# Mutating a minibinder against Mini-ribonuclease 3

Target, Mini-ribonuclease 3 from a Eubacteriaceae bacterium: MEADIIFNSSAVKADMLNPAQLAYIGDAVYEIYIRNYLLSLGICKSSKLQQEAQLLVKAQTQSKALKIITPLLSEDENKIVLRGRNNKHKNKPQNATVEEYNNATGLEALIGYLYLSKQAEKIDEIINEILINLGKDKI

Starting binder, 74 residues: DQELEELFRRFREFRRRYGYNSRVFNLVTMLKYLARFLDEAVEEGDKEEARRIARRIRELMRELREAIEEAVSQ

Structure prediction before any mutation:
Amino acid sequence: MEADIIFNSSAVKADMLNPAQLAYIGDAVYEIYIRNYLLSLGICKSSKLQQEAQLLVKAQTQSKALKIITPLLSEDENKIVLRGRNNKHKNKPQNATVEEYNNATGLEALIGYLYLSKQAEKIDEIINEILINLGKDKI
Amino acid sequence: DQELEELFRRFREFRRRYGYNSRVFNLVTMLKYLARFLDEAVEEGDKEEARRIARRIRELMRELREAIEEAVSQ
Repeated sequence: MEADIIFNSSAVKADMLNPAQLAYIGDAVYEIYIRNYLLSLGICKSSKLQQEAQLLVKAQTQSKALKIITPLLSEDENKIVLRGRNNKHKNKPQNATVEEYNNATGLEALIGYLYLSKQAEKIDEIINEILINLGKDKI
Repeated sequence: DQELEELFRRFREFRRRYGYNSRVFNLVTMLKYLARFLDEAVEEGDKEEARRIARRIRELMRELREAIEEAVSQ
């Protein structure tokens, strides 16, 4: 059983937020899920945990992750991703292409929406699909 | 490891027939990443970490077999 580790106020409604606001919270939510996952592996070296977390949450990896899960998204979920991808924000990381940044923002907007909509089971499913399929070898 | 590869094949069949199952998918994901980390520990010469990871892999393989059996029995 997963404990609720994030305070989730019902006063904030996902439908009232723009894509940048959804990605804002989604960035944090995605990282918490990744970090909890890495801790669950039982790895004791904190430098290894930090290195792997950074690899998994960076825009290039999130762009690949979005491509992995796109076929699994409902029409409504895909619309949220598209709105996040089309957000014209000036805070692009130096080391990511525009396309990678747009895709990462789309993924984060979806995660933020699901979090604020209290769809934790869907987030779990998405994270597992990403992690199972990331890298060279599919399972 | 041939046993692990067989379990991944069973997982792919499970996924196709039954779809998403939280426990099954979590265990498969853990095994995938632990297998890579085992290879890395061996390459780095960290024998204690490699043994710990290998033992954990064996434990999770047993749990995955049980989780698949439980899920198909429902």

The site is a largely helical surface of the target. In the starting complex, binder helix 2 lies across the target's Tyr37, Leu41, Leu131 and Ile132, and helix 1 also reaches Ile132 and Ile139. Polar and charged target residues border this patch, with Glu125, Asn128 and Glu129 at one end and Lys45, Lys48 and Glu52 at the other.

All structures and binding effects here come from computation rather than measurement. Each mutant is built on and compared with the parent sequence, meaning the best design so far. Mutation labels always refer to the binder.

## Y20D

Y20D comes out far behind in the prediction. In the parent sequence, binder loop residue Tyr20 rests against target Glu125 and hydrogen-bonds to target Asn128. With aspartate there, the binder cannot be placed reliably. A likely reason is that the short side chain gives up the ring's reach while bringing negative charge toward an acidic stretch of the target. Tyr20 stays.

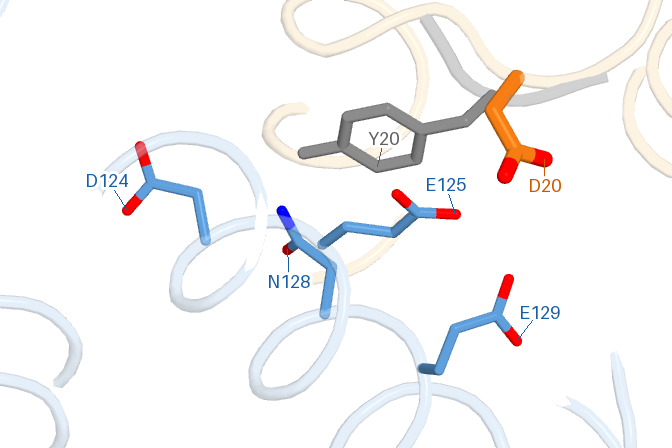
Y20D, laid onto the parent's pose, near target Asp124, Glu125, Asn128 and Glu129, with the old side chain gray, the new one orange and target residues blue. These views use one predicted model apiece and draw its polar contacts as dashes; the text follows the consensus of the predictions, so the two can differ.

## T29A + K32Y

T29A + K32Y is a better predicted binder. Both positions are on helix 2. Ala29 loses threonine's hydrogen bond to target Asn128, but keeps its backbone bond to target Tyr37 and sits against the target's Tyr37, Leu131 and Ile132. Binder Lys32 hydrogen-bonds to the target backbone, whereas its replacement, Tyr32, lies over the target's Ile132, Gly135 and Lys136.

Glycine leaves room for a flat ring, and a small residue at 29 may let the helices settle together, though the two effects cannot be separated. This mutant becomes the parent sequence.

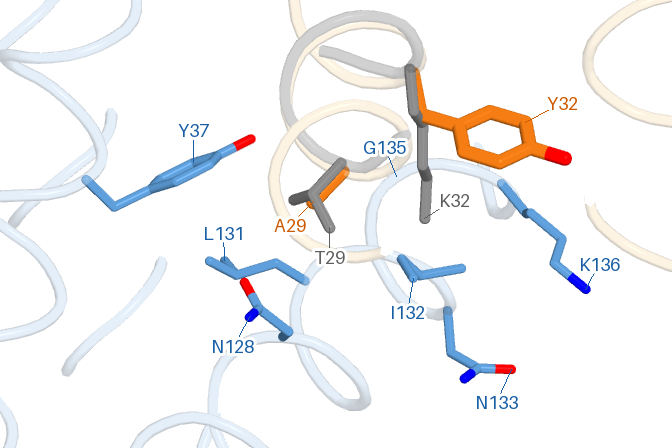
T29A and K32Y beside the target's Tyr37, Asn128, Leu131, Ile132, Gly135 and Lys136.

## F25Q + V28E + M30F

F25Q + V28E + M30F is predicted to destabilize the complex severely. On helix 2, Phe25 covers the target's Asn128, Glu129 and Ile132, while Gln25 only grazes Asn128 and Ile132. Glu28 still meets target Ile132, but puts a charge where valine offers a nonpolar surface. Phe30 keeps methionine's contacts and adds target Tyr37.

Binder Phe11 also loses touch with target Ile132, so poorer hydrophobic cover of that residue is a plausible cause. None of the mutations is kept.

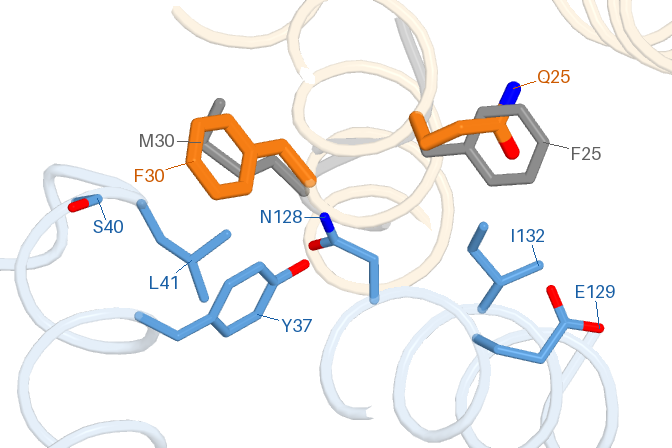
F25Q and M30F with the target's Tyr37, Ser40, Leu41, Asn128, Glu129 and Ile132.

## I53L

I53L leaves the prediction about level. Ile53, on binder helix 3, touches target Ile43, and leucine makes no lasting contact. This peripheral interaction appears to contribute little, and the parent sequence is retained.

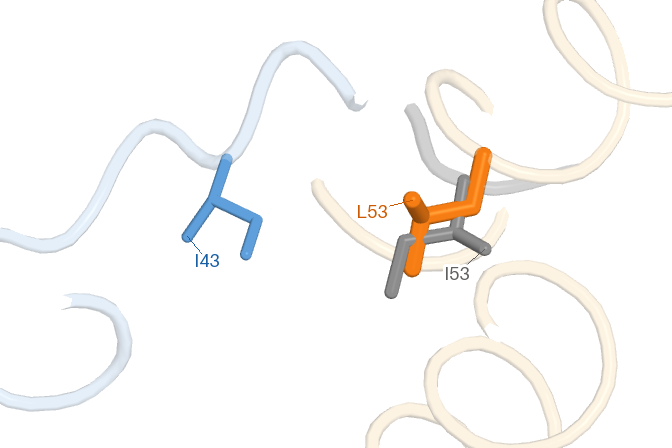
I53L next to target Ile43.

## E49D

For E49D, the predicted effect is essentially neutral. Glu49 on helix 3 only brushes target Ile43, and the shorter aspartate keeps the charge without any consistent contact. There seems to be little to lose here, and Glu49 stays.

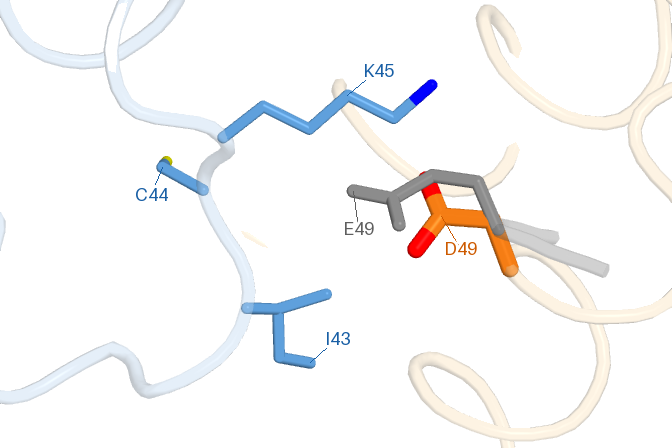
E49D near the target's Ile43, Cys44 and Lys45.

## A35G + R36G + F37W

A35G + R36G + F37W outperforms the parent sequence in silico. Position 35 of helix 2 has no regular target contact before or after. Arg36 lies against the target's Gly135 and Lys138, while Gly36 just skims Lys138 and Ile139. Binder Phe37 meets the target's Leu41, Cys44, Lys48 and Glu52, and Trp37 is modelled against Ile43 and Lys48.

Removing a positive charge beside target Lys138 may help, as may the broader ring, but the contacts give no clear explanation, and glycine usually costs helix stability. All three mutations are carried forward without individual credit.

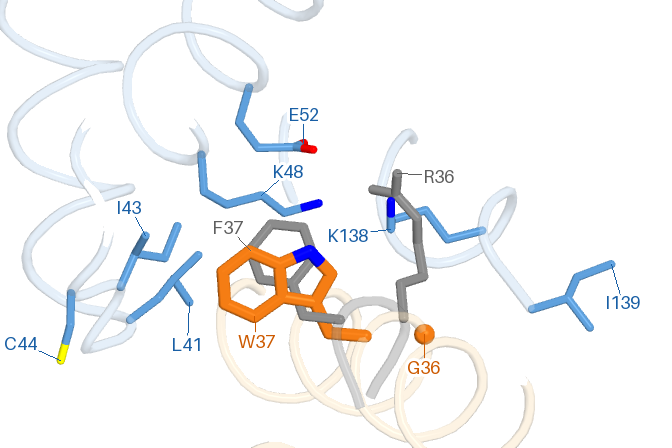
R36G and F37W among the target's Leu41, Ile43, Cys44, Lys48, Glu52, Lys138 and Ile139.

## S22Y

S22Y is a much poorer predicted binder. Ser22, at the start of helix 2, hydrogen-bonds to target Asp124, and tyrosine merely leans on that residue. Binder Tyr20 also loses the hydrogen bonds it makes to target Asp124 in this parent. The bulky ring probably disrupts a compact polar network, so serine is kept.

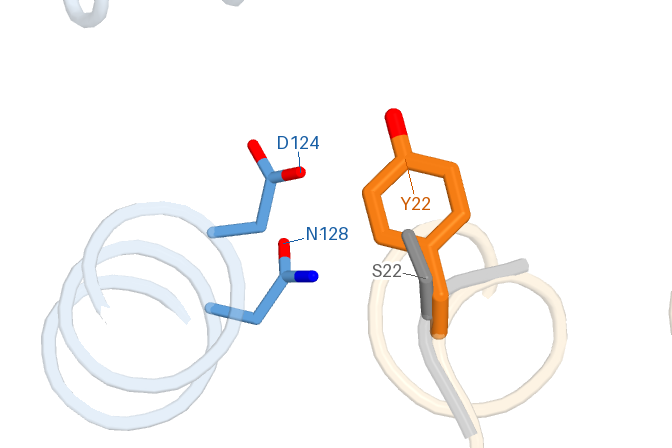
S22Y beside the target's Asp124 and Asn128.

## Y33T

Y33T comes out ahead in the prediction. Tyr33, in the middle of helix 2, touches the target's Tyr37, Leu41 and Lys138 and hydrogen-bonds to Glu52. Threonine gives up Glu52 and Lys138, keeps the packing on Tyr37 and Leu41, and forms a hydrogen bond to Tyr37. Binder Met30 also gains a backbone hydrogen bond to that target tyrosine.

The smaller side chain seems to let the helix seat better, suggesting that fit matters more here than reach. Thr33 joins the parent sequence.

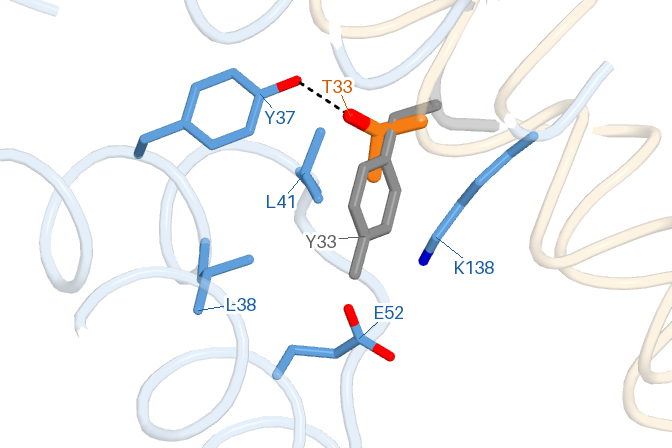
Y33T with the target's Tyr37, Leu38, Leu41, Glu52 and Lys138.

## M30K

M30K performs about as well as the parent sequence in silico. Lysine preserves the backbone bond to target Tyr37 and the packing on the target's Tyr37 and Leu41, and adds a hydrogen bond to Ser40. Its long aliphatic stem can apparently stand in for methionine. The extra bond brings no clear predicted gain, and Met30 remains.

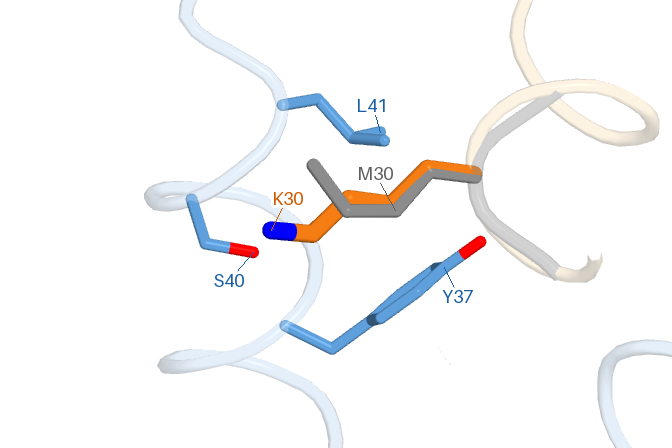
M30K against the target's Tyr37, Ser40 and Leu41.

## A29S + Y32K + T33F

The predicted effect of A29S + Y32K + T33F is strongly negative. Ser29 adds a hydrogen bond to target Tyr37. Lys32 stays on the target's Ile132, Gly135 and Ile139 but loses Lys136. Phe33 gives up threonine's bond to target Tyr37 and its contact with Leu41, reaching instead to the target's Leu56, Leu131, Leu134 and Gly135.

The result agrees with the earlier preference for threonine over a ring at 33, although the other mutations may contribute. The parent sequence is unchanged.

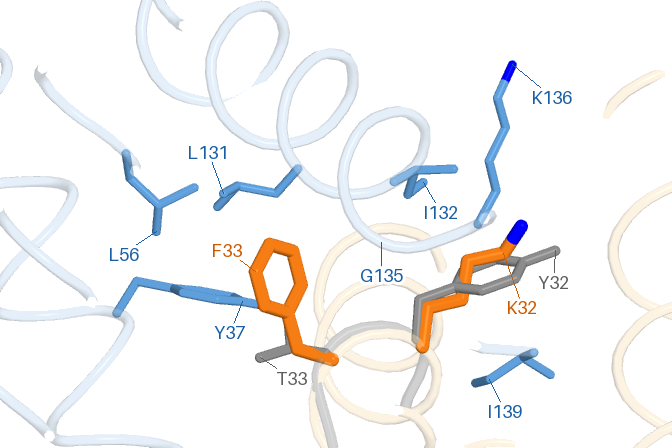
Y32K and T33F near the target's Tyr37, Leu56, Leu131, Ile132, Gly135, Lys136 and Ile139.

## F11P + F25W + Y32W

F11P + F25W + Y32W underperforms in silico. Pro11 loses phenylalanine's contact with target Ile132, and proline is liable to distort helix 1. Trp25 keeps the target's Asn128 and Ile132 but not Glu129, while Trp32 touches the same residues as tyrosine. The larger rings find no new partners, and the proline may account for some of the loss. The mutant is dropped.

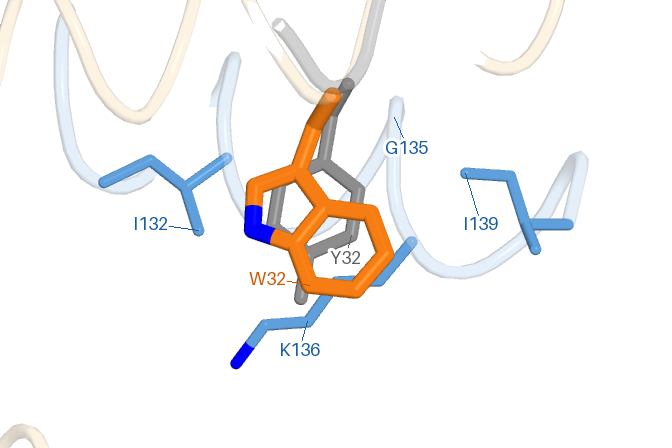
Y32W over the target's Ile132, Gly135, Lys136 and Ile139.

## F25H + A29S + M30Q

F25H + A29S + M30Q is a poorer predicted binder. His25 loses the contact with target Glu129. Ser29 gains hydrogen bonds to target Asn128 but leaves target Leu131, and Gln30 reproduces methionine's contacts. All three side chains are more polar than those they replace, and the new bonds may not repay the cost of burying them. The parent sequence stands.

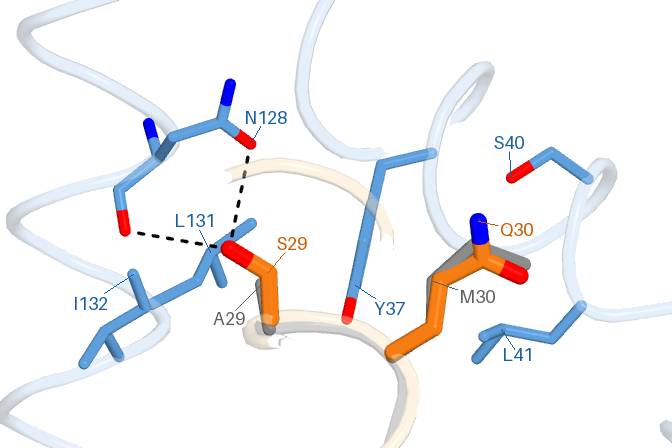
A29S and M30Q with the target's Tyr37, Ser40, Leu41, Asn128, Leu131 and Ile132.

## Y20I + E49A + R52A

Y20I + E49A + R52A comes out behind in the prediction. Ile20 still touches target Glu125, but has no hydroxyl to bond with target Asn128. On helix 3, Ala49 loses faint contacts with the target's Ile43 and Lys45, and Ala52 hardly reaches Ile43, on which arginine rests. Together with Y20D, this suggests that the tyrosine's hydrogen bond is useful, though the alanines may share the blame. Nothing is carried forward.

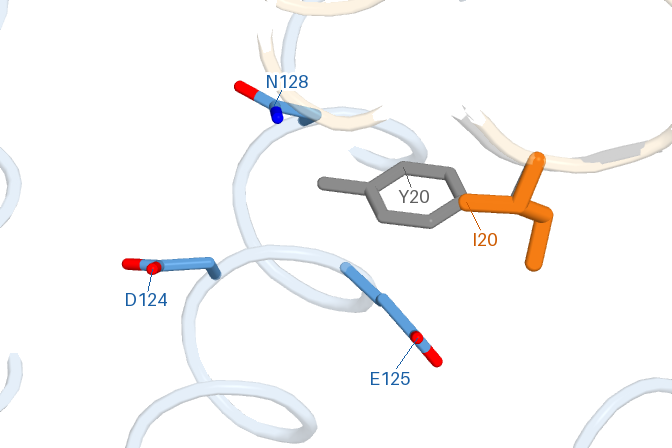
Y20I beside the target's Asp124, Glu125 and Asn128.

## L34I + R56I

L34I + R56I underperforms by a wide margin in silico. Leu34 on helix 2 packs against target Leu41, and Arg56 on helix 3 hydrogen-bonds to the backbone of the target's Ser40 and Leu41. Both isoleucines make only glancing contact with Leu41.

Arginine suits the exposed carbonyls at the end of a target helix, a role isoleucine cannot fill. The lost bonds, the looser packing or both may be responsible, and both parent residues stay.

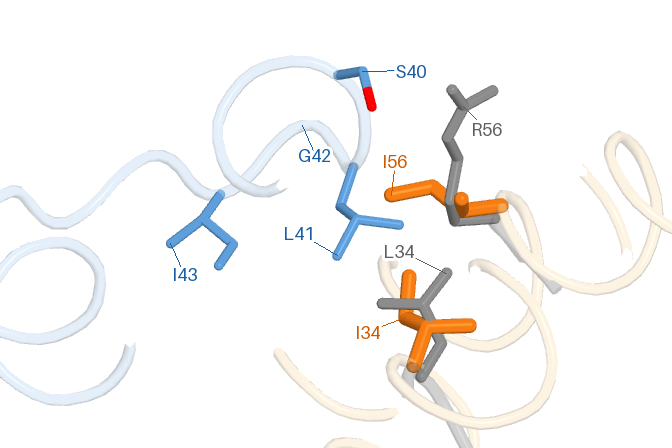
L34I and R56I around the target's Ser40, Leu41, Gly42 and Ile43.

## F25A + V28L

For F25A + V28L, the predicted effect is large and negative. Ala25 reaches only target Asn128, abandoning Glu129 and Ile132. Leu28 touches target Ile132 just as valine does, while binder Phe11 loses that contact. As with the Gln25 mutant, uncovering Ile132 is a likely cause, and the longer leucine does not appear to compensate. The mutant is set aside.

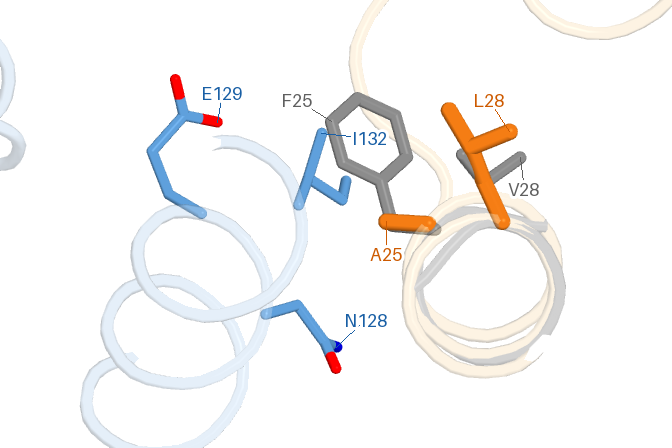
F25A and V28L facing the target's Asn128, Glu129 and Ile132.

## F25E + A29D

F25E + A29D falls far behind in the prediction, and no dependable binding arrangement emerges. In the parent sequence, Phe25 covers the target's Asn128, Glu129 and Ile132, and Ala29 tucks against Tyr37 and Leu131. Carboxylates here would probably be costly to bury, and Glu25 could also repel target Glu129. Neither is kept.

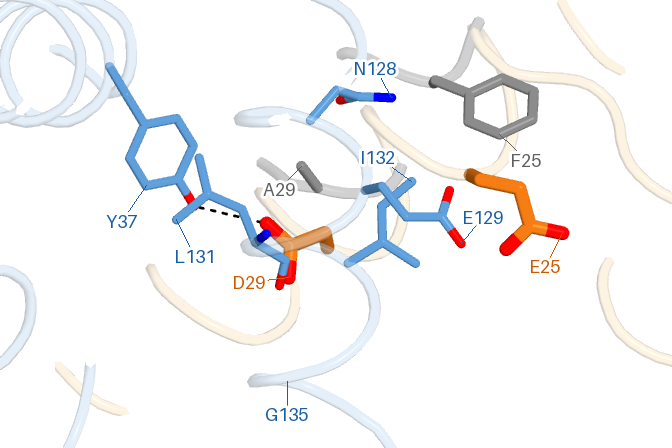
F25E and A29D with the target's Tyr37, Asn128, Glu129, Leu131, Ile132 and Gly135.

## E5R + M30I

E5R + M30I is predicted to destabilize the complex. Position 5 on helix 1 makes no persistent target contact with either side chain. Ile30 keeps methionine's contacts with the target's Tyr37 and Leu41, but binder Thr33 stops packing against Tyr37. A β-branched residue might shift the helix slightly, though these contacts explain little and the charge reversal could also matter. The parent sequence is retained.

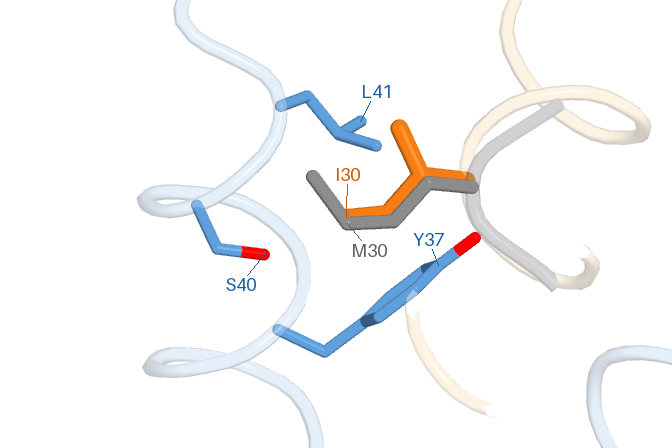
M30I next to the target's Tyr37, Ser40 and Leu41.

## The final design

The best design carries T29A + K32Y + Y33T + A35G + R36G + F37W, all in helix 2. It is a far better predicted binder than the starting sequence, and its interface is modelled with confidence.

Final sequence: DQELEELFRRFREFRRRYGYNSRVFNLVAMLYTLGGWLDEAVEEGDKEEARRIARRIRELMRELREAIEEAVSQ

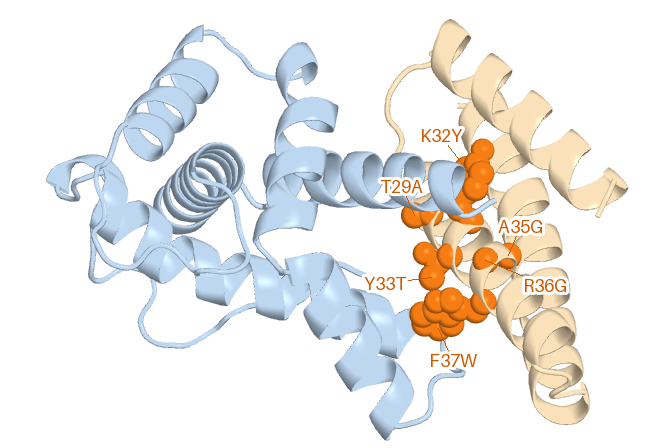
The whole final complex, with the target pale blue, the binder pale orange and the side chains that differ from the start as orange spheres.

## What this target wants from a binder

The predictions favor nonpolar cover for target Ile132, supplied by binder Phe11, Phe25, Val28 and Tyr32, with the tyrosine extending over target Gly135. Every mutant that replaces Phe25 comes out behind, although each carries other mutations too.

Facing target Tyr37, they favor small side chains: alanine at binder position 29 and, on the evidence of a single mutation, threonine at 33. Position 30 accepts either methionine or lysine, both long and flexible. Binder Leu34 and Trp37 cover target Leu41, and in the final model the tryptophan also spreads over the target's Leu38, Ile43, Cys44, Lys48 and Glu52.

At the rim, the predictions favor keeping binder Tyr20 for its hydrogen bond to target Asn128, a small polar residue at 22, and Arg56 for the target backbone at Ser40 and Leu41. Salt bridges from binder Arg15 to target Glu129 and from binder Glu40 to target Lys48 are present but untested, while positions 49 and 53 tolerate conservative changes.

The changes to avoid, as predicted, are aspartate at 20, bulk at 22 and a ring at 33. Evidence from combined mutations also argues against acidic residues at 25, 28 and 29, proline at 11, and trading snug nonpolar packing for extra hydrogen bonds.